Side-chain changes in a nanobody against a stress-response A/B barrel protein

The starting design is a nanobody modelled against a stress-response A/B barrel domain-containing protein from Actinomycetes, where it sits on the C-terminal helices, the tail and a neighbouring strand. All structures and outcomes here are computed, with binding predicted from a model's scoring of the interface rather than measured.

Target: MIVNLLRFRFRDDVTEAGRDAVLAAMRRTAGVESAAFGTVGRDLGDPAEGYTHAYCVGVADIAALERYLHDPVHLAGDDVILPSLARLSAVRFTDDADPETGAKMGELVRAKLEKYPDWERQLKAIPA

Starting binder: QVQLVESGGGLVQVGGSLRLSCVVSGSISNFDDIGWYRQAPGKRREMVADIFFFNFTGYAGSVKGRFTISRDNAKKTSYLQMNNVKPEDTGVYYCRLKSGGDYWGQGTQVTVSS

Predicted complex (target, then binder):
């Protein structure tokens, strides 16, 4: 199992309808075939950390991660999601005993960044 | 506006260790790619190590197990720990930041001597 946990906050200029559209897109991404589980909701952590929501997805293995990263629903969802974010962080973990799992994940992510320059640009435009 | 300043280069004996630093003025985020590249005389600049996309790390095969890249976001600093250095590690070491633009430092010389 490989798990990706995102924490985020919307830009101040995003309307209620805009936030609802982002959350709906995230729910669709969390429900793709390659996702073993996923959810999105309110961040219950310390508000001083600057996040209001969290997204979590689990994929079974590296092969599922590759299908997840390139899923058309996920890619289309990100076009709605990424421009609306004022802050984004990620934590990931795995129960896979293979010591190369992190390196294999990194290669898949590097390949995605190279394949989709618009996705990379949208992601890097999110403030620190 | 964004500037990168490398330090920590110098003369090091074969098998020795050296730690390079790159201080960034301007923004650093978890999405920014920061990396170390090197260039020996008469050769192309090559990737040595990088950190990308929420702390994934990559290494050139020639340095795996010997070099370690890290960063301290609070200090806006990247480090390259070079252990068990070889003559082939001699060159000018540059840090690179991809943060909306593509930024390079001026470089720091590393010379490995026997």
């Amino acid at each position: 199992m490989i798990v990706n946990l995102l924490r985020f906050r919307f830009r101040d200029d995003v309307t209620e309808a805009g936030r609802d559209a982002v959350l709906a897109a995230m729910r669709r991404t969390a429900g793709v075939e390659s996702a073993a589980f996923g959810t999105v909701g309110r961040d219950l952590g310390d508000p001083a950390e600057g996040y209001t929501h969290a997204y979590c997805v689990g994929v079974a293995d590296i092969a599922a991660l590759e299908r997840y990263l390139h899923d058309p629903v996920h890619l289309a969802g990100d076009d709605v999601i990424l421009p609306s974010l004022a802050r984004l962080s990620a934590v990931r973990f795995t129960d896979d005993a293979d010591p190369e799992t992190g390196a294999k994940m990194g290669e898949l992510v590097r390949a995605k960044l190279e394949k989709y320059p618009d996705w990379e640009r949208q992601l890097k435009a999110i403030p620190a | 506006q964004v500037q990168l300043v490398e330090s920590g280069g110098g003369l090091v004996q074969v098998g020795g260790s050296l730690r390079l630093s790159c201080v960034v003025s301007g923004s650093i985020s978890n999405f920014d790619d920061i990396g170390w590249y090197r260039q020996a005389p008469g050769k192309r600049r090559e990737m040595v190590a990088d950190i990308f996309f929420f702390n994934f790390t990559g290494y050139a095969g020639s340095v795996k197990g010997r070099f370690t890249i890290s960063r301290d976001n609070a200090k806006k600093t990247s480090y390259l720990q070079m252990n068990n250095v070889k003559p082939e590690d001699t060159g000018v070491y540059y840090c690179r930041l991809k943060s909306g633009g593509d930024y390079w430092g001026q470089g720091t010389q590393v010379t490995v001597s026997s």

Numbering is sequential along each chain, not by an antibody scheme. The binder's CDR2 lays Phe52, Phe53, Phe54 and Phe56 on a largely hydrophobic surface, and Phe31 of CDR1 packs nearby. Binder Asp33, Asp50 and Lys98 form salt bridges with target Lys124, Arg110 and Glu120, respectively. Each variant is made from, and compared with, the best design so far.

1. F54L changes a CDR2 ring that packs on the target strand at Leu88, Ser89 and Ala90. The change is predicted to weaken binding greatly. Leucine keeps the backbone hydrogen bond to target Arg92 but loses Ser89, and binder Lys98 loses its salt bridge. A flat ring probably covers this strand better than a smaller, branched side chain.

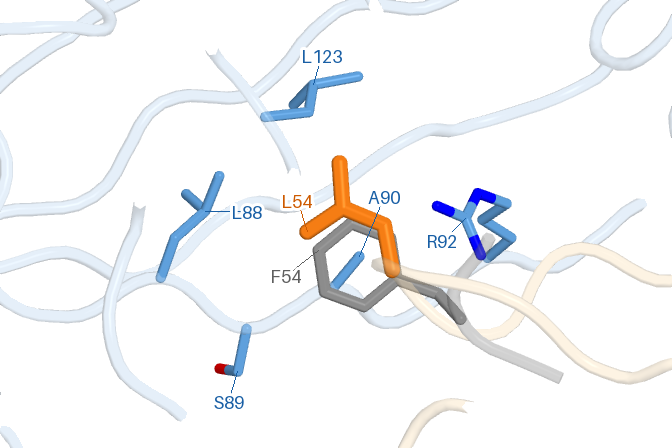
F54L beside target Leu88, Ser89, Ala90 and Arg92, with the old side chain gray, the new one orange and target residues blue. In every panel, a dashed line is a polar contact in that particular model; the text goes by what most predictions agree on, which may be fewer bonds.

2. F31S replaces the CDR1 ring lying against target Leu88, Leu123, Lys124 and Ile126. The predicted effect is neutral, and the change is not kept. Serine only grazes the last three, while binder Lys64 gains a salt bridge with target Glu100. The ring may be dispensable, or the new bridge may offset its loss.

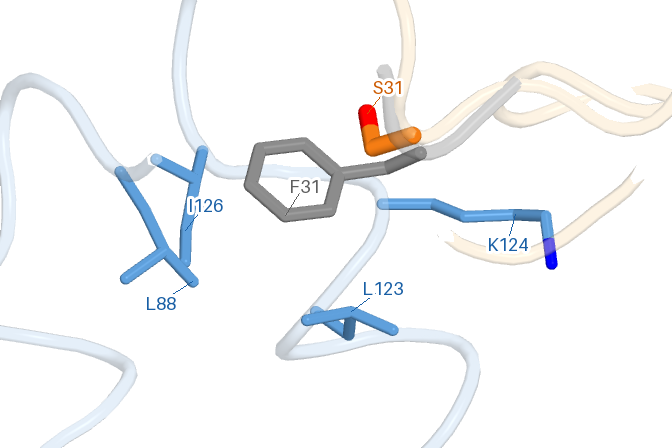
F31S with target Leu88, Leu123, Lys124 and Ile126.

3. F53W enlarges a CDR2 residue that rests on target Val109, Trp119 and Leu123. The variant is inferior by the score. Tryptophan touches the same residues, but binder Asp33 switches from target Lys124 to Arg110, and the Lys98 salt bridge breaks. The larger ring may shift the binder without gaining partners.

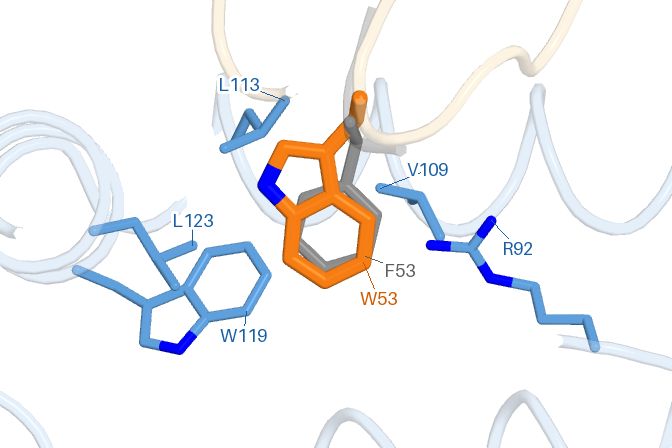
F53W with target Val109, Trp119 and Leu123.

4. F31V returns to the ring on target Leu88, Leu123, Lys124 and Ile126. It is predicted to destabilize the complex severely, and no reliable binding mode emerges. Since serine is tolerated, lost bulk is an unlikely explanation; valine's branching near the backbone may disturb the loop.

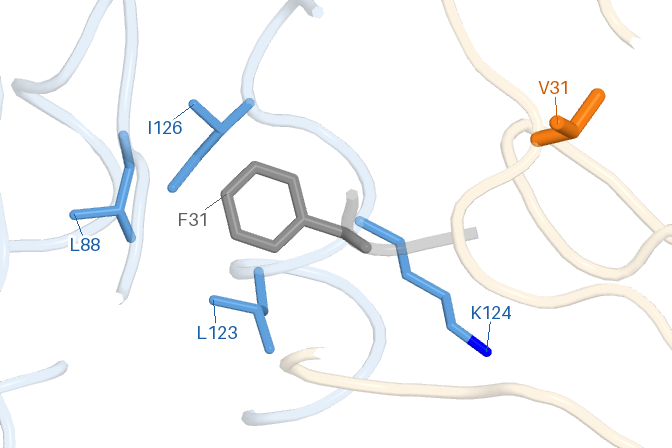
F31V, laid onto the earlier design's pose, with target Leu88, Leu123, Lys124 and Ile126.

5. I28L, S29G, N30D and K98R are made together. In CDR1, Ile28 brushes target Ala128, Ser29 packs on it and Asn30 has no stable partner; in CDR3, Lys98 pairs with target Glu120. Predicted binding is essentially unchanged, and the starting design stays. CDR1 loosens its contact with Ala128 while arginine preserves the salt bridge, suggesting that this tail contact contributes little here.

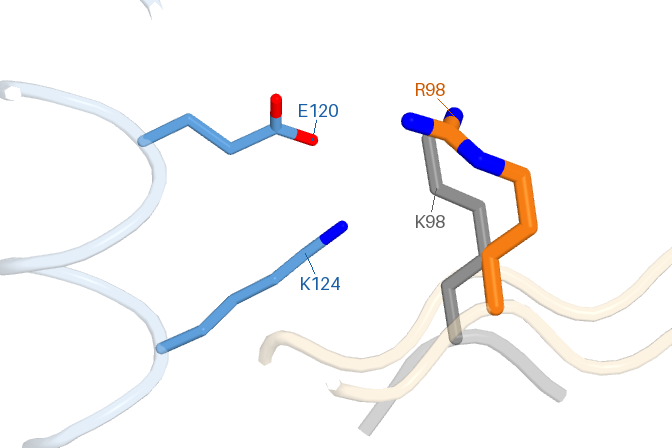
K98R with target Glu120 and Lys124.

6. K98R alone changes the lysine that pairs with target Glu120 and lies close to Lys124. The score is about level, so the change is not kept. Arginine reproduces both the attraction and the like-charge approach, and either cation appears to serve.

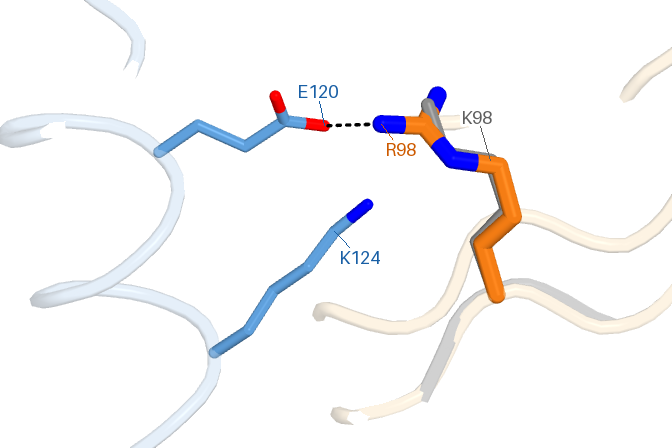
The single change K98R with target Glu120 and Lys124.

7. N30Q, F31I and F52Y change the unengaged Asn30, the CDR1 ring, and a CDR2 ring packed on target Gly106, Val109 and Arg110. The predicted effect is strongly negative, with no dependable placement of the binder. Isoleucine branches as valine does, making position 31 a suspect, although the changes are not separated.

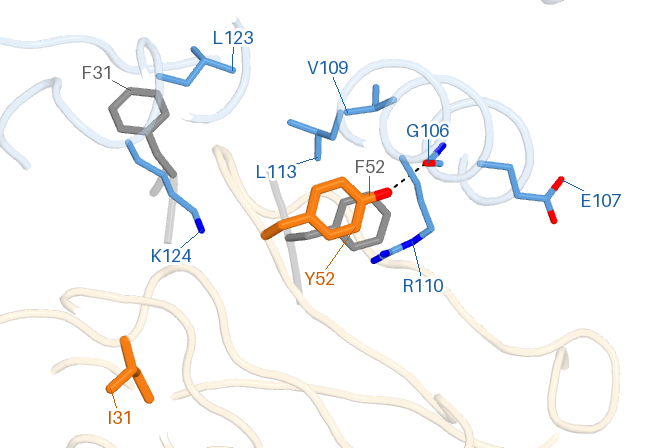
F52Y and F31I with target Gly106, Val109, Arg110, Leu123 and Lys124.

8. S29D, N55Y and S99D replace Ser29 on target Ala128, Asn55 at the edge of target Arg92, and the unengaged Ser99. Together they are predicted to impair binding severely. None of the new residues holds a contact, binder Phe54 leaves target Ser89, and the Lys98 salt bridge is lost. The added negative charges find no partners and may displace the loops.

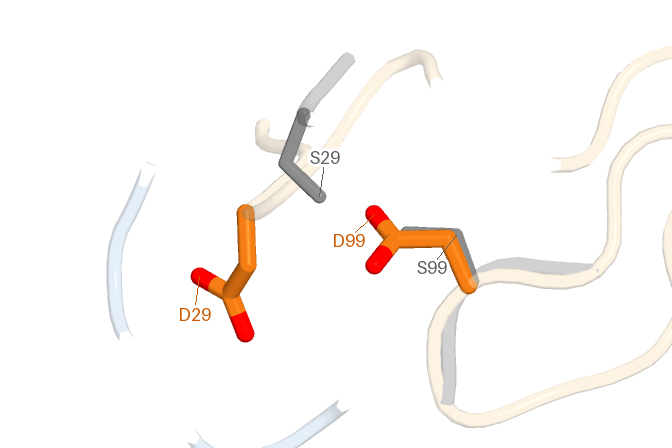
S29D and S99D, with the old binder laid onto the new pose and no target residue close enough to be drawn.

9. F53Y adds a hydroxyl to the ring on target Val109, Trp119 and Leu123. It is predicted to strengthen binding and gives a new best design so far. Tyrosine keeps that packing and its backbone hydrogen-bonds to target Arg92, while binder Gly100 gains a main-chain bond with target Lys124. The benefit may come from a better seating of the loops, since no bond is evident for the hydroxyl itself.

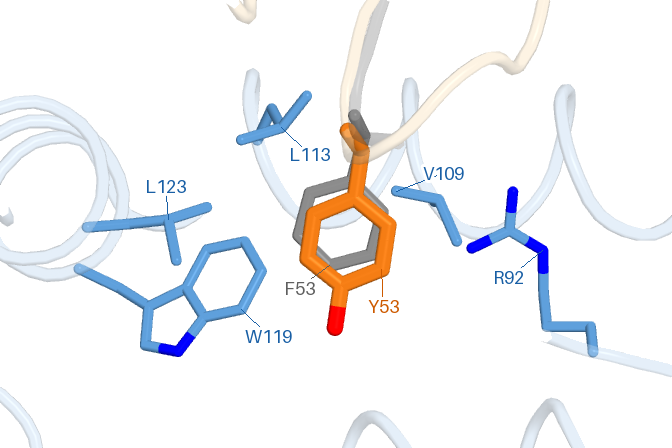
F53Y with target Arg92, Val109, Trp119 and Leu123.

10. N30D, N55Q, G58R and G100Y are applied to the Tyr53 design. There, Asn30 bonds to the backbone of target Lys124 and Ile126, Asn55 and Gly58 skim target Arg92 and Arg110 respectively, and Gly100 bonds to Lys124. The variant is far inferior by the score. Asp30 and Tyr100 make no lasting contacts, Gln55 remains peripheral, and Arg58 approaches the like-charged Arg110. Binder Phe31 packs more, but Ser29 and Phe54 lose backbone bonds. Lost hydrogen bonds and repulsion plausibly both contribute.

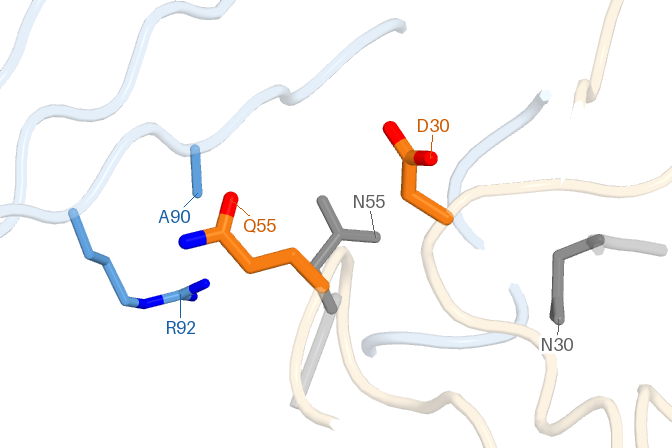
N30D and N55Q with target Ala90 and Arg92, the old binder laid onto the new pose.

11. S29N, F54Y, N55Q and G58Q alter Ser29, now backbone-bonded to target Ala128, Phe54 on the target strand, and two peripheral positions. The predicted effect is negative. Asn29 bonds to the backbone of target Ile126 and the glutamines touch only lightly, but Tyr54 loses target Leu88 and the bond to Arg92. The Gly100 bond also disappears. A poorer fit on the strand is one possible cause.

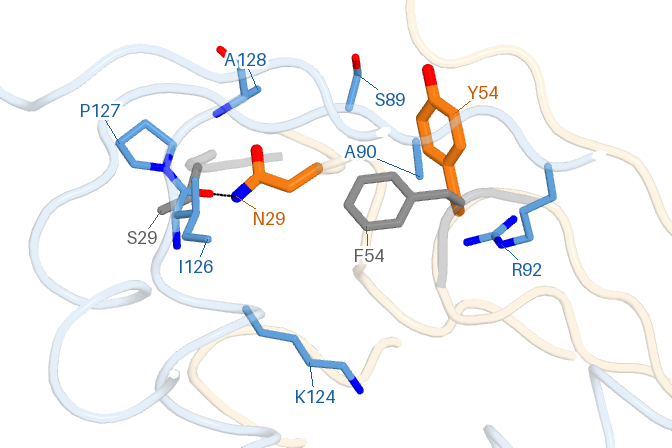
F54Y and S29N with target Ser89, Ala90, Arg92, Ile126 and Ala128.

12. S99A, G100L and G101D change CDR3, where Ser99 grazes target Lys124, Gly100 bonds to its backbone and Gly101 is unengaged. The set is predicted to stabilize the complex and is carried forward. Leu100 packs on target Arg121, Lys124 and Ala125, whereas Ala99 and Asp101 add no contacts. CDR1 trades several backbone bonds for packing. Leucine covering the nonpolar parts of these helix residues is a likely contributor, though it is not tested alone.

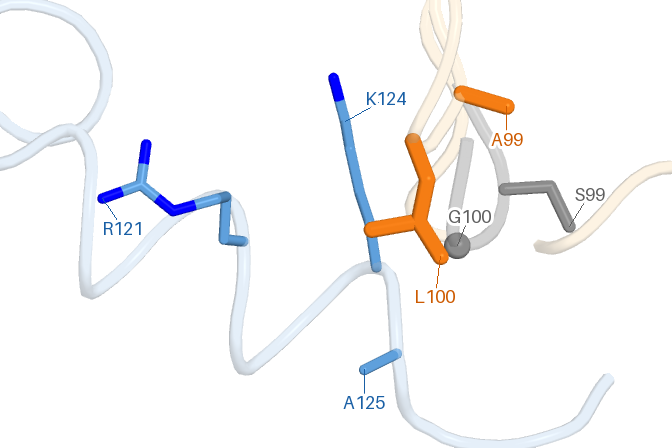
G100L and S99A with target Arg121, Lys124 and Ala125.

13. S29N, N30P, F52Y and K98R come next. Ser29 packs on target Ala128, Asn30 is again unengaged, Phe52 lies on target Gly106, Arg110 and Leu113, and Lys98 pairs with target Glu120. The variant is superior by the score and becomes the best design so far. Asn29 bonds to the backbone of target Ile126 and Pro127, and Tyr52 to that of Gly106. Arg98 keeps the salt bridge, Pro30 brushes target Leu88, and binder Ser27 reaches Ala128. The new hydrogen bonds may account for the gain, but no single change can be credited.

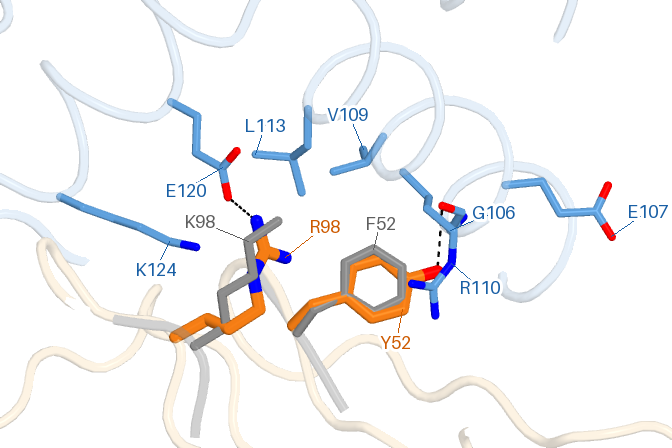
F52Y and K98R with target Gly106, Arg110, Leu113, Glu120 and Lys124.

14. D33Y, Y53S, F54M and R98Y replace the binder's salt-bridge partners for target Lys124 and Glu120, along with the rings on the Val109, Trp119 and Leu123 patch and on the strand. Binding is predicted to weaken drastically, and the model cannot place the binder with confidence. Removing charge pairing and aromatic packing together probably leaves too little to anchor it.

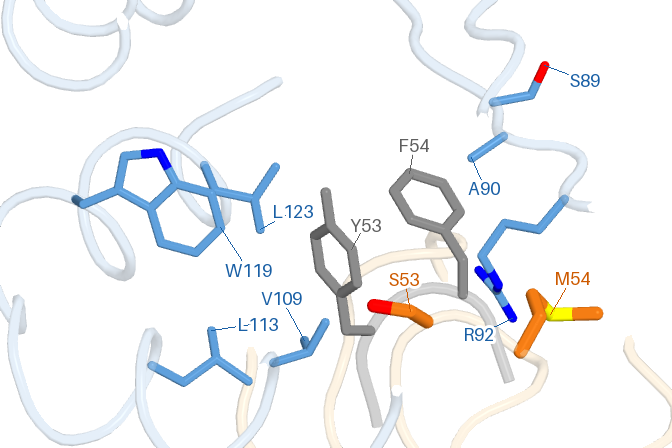
Y53S and F54M, laid onto the earlier design's pose, with target Ser89, Ala90, Val109, Trp119 and Leu123.

15. Y52F, Y53F, R98K and D101G restore starting residues in place of Tyr52 on target Gly106, Tyr53 on its hydrophobic patch, Arg98 at target Glu120 and the unengaged Asp101. This is predicted to impair binding. Ring packing and the salt bridge largely persist, but the Gly106 hydrogen bond and binder Ser27's tail contact vanish. The result is consistent with a preference for tyrosine at one or both positions.

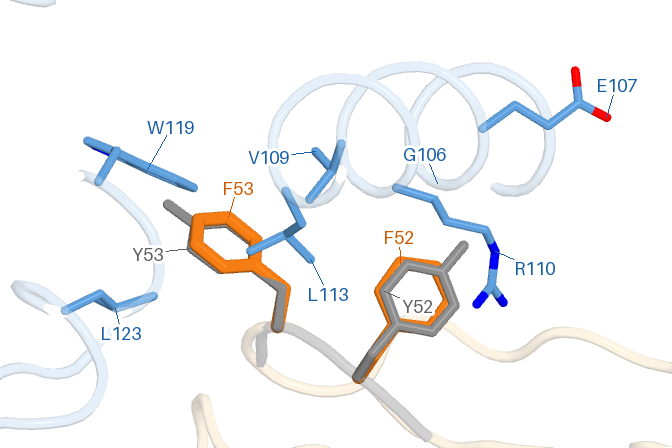
Y53F and Y52F with target Gly106, Val109, Arg110, Trp119 and Leu123.

16. N29D, Y53F, R98K and L100D change Asn29 on the target's tail, Tyr53 on its patch, Arg98 at target Glu120, and Leu100 on target Lys124 and Ala125. The predicted effect is strongly negative, and the binding mode becomes uncertain. Y53F and R98K also occur in the milder loss of variant 15, which casts suspicion on the aspartates. Aspartate can neither donate asparagine's side-chain hydrogen bonds nor match leucine's packing.

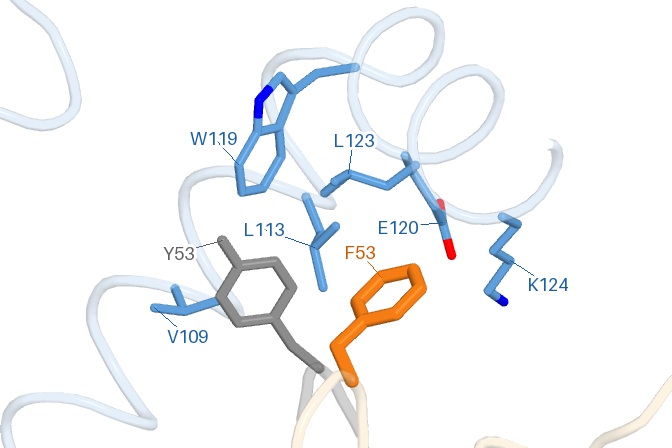
Y53F with target Val109, Trp119 and Leu123.

17. D33Q, G58S and A99D replace Asp33, which pairs with target Lys124 near Glu120, and two residues lightly touching target Arg110 and Lys124, respectively. The variant is predicted to destabilize the complex greatly. Ser58 hydrogen-bonds to Arg110 and the Asp99 backbone to Lys124, but the Asp33 salt bridge is gone and binder Leu100 leaves the helix. These losses appear to outweigh the new bonds.

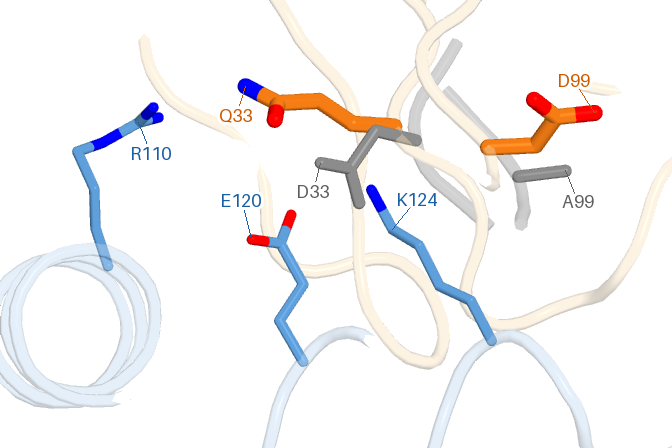
D33Q and A99D with target Arg110, Glu120 and Lys124.

The best design overall is variant 13, carrying S29N, N30P, F52Y, F53Y, K98R, S99A, G100L and G101D. It is predicted to bind far better than the starting design, with a confidently modelled interface.

Final binder: QVQLVESGGGLVQVGGSLRLSCVVSGSINPFDDIGWYRQAPGKRREMVADIYYFNFTGYAGSVKGRFTISRDNAKKTSYLQMNNVKPEDTGVYYCRLRALDDYWGQGTQVTVSS

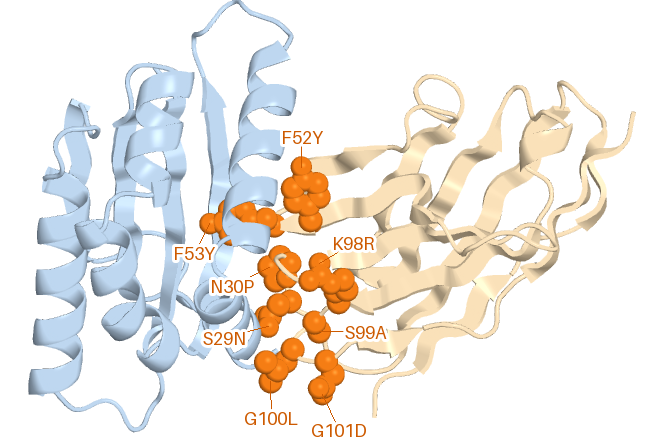
The whole final complex, with the target pale blue, the binder pale orange and side chains that differ from the start as orange spheres.

Against this target, the predictions favor an aromatic CDR2: phenylalanine at 54 on the strand, tyrosine at 53 on target Val109, Trp119 and Leu123, and, less certainly, tyrosine at 52 bonding to target Gly106. They favor keeping Asp33 opposite target Lys124 and either cation at 98 opposite target Glu120. Binder Phe56 and Asp50 also carry contacts but are never varied. At the rim, a hydrogen-bond donor at 29 and leucine at 100 appear helpful, though only in combination with other changes. The predictions argue against leucine at 54, tryptophan at 53 and valine at 31. With weaker evidence, from combined changes, they also disfavor isoleucine at 31, tyrosine at 54, arginine at 58 and aspartate at 29, 99 or 100.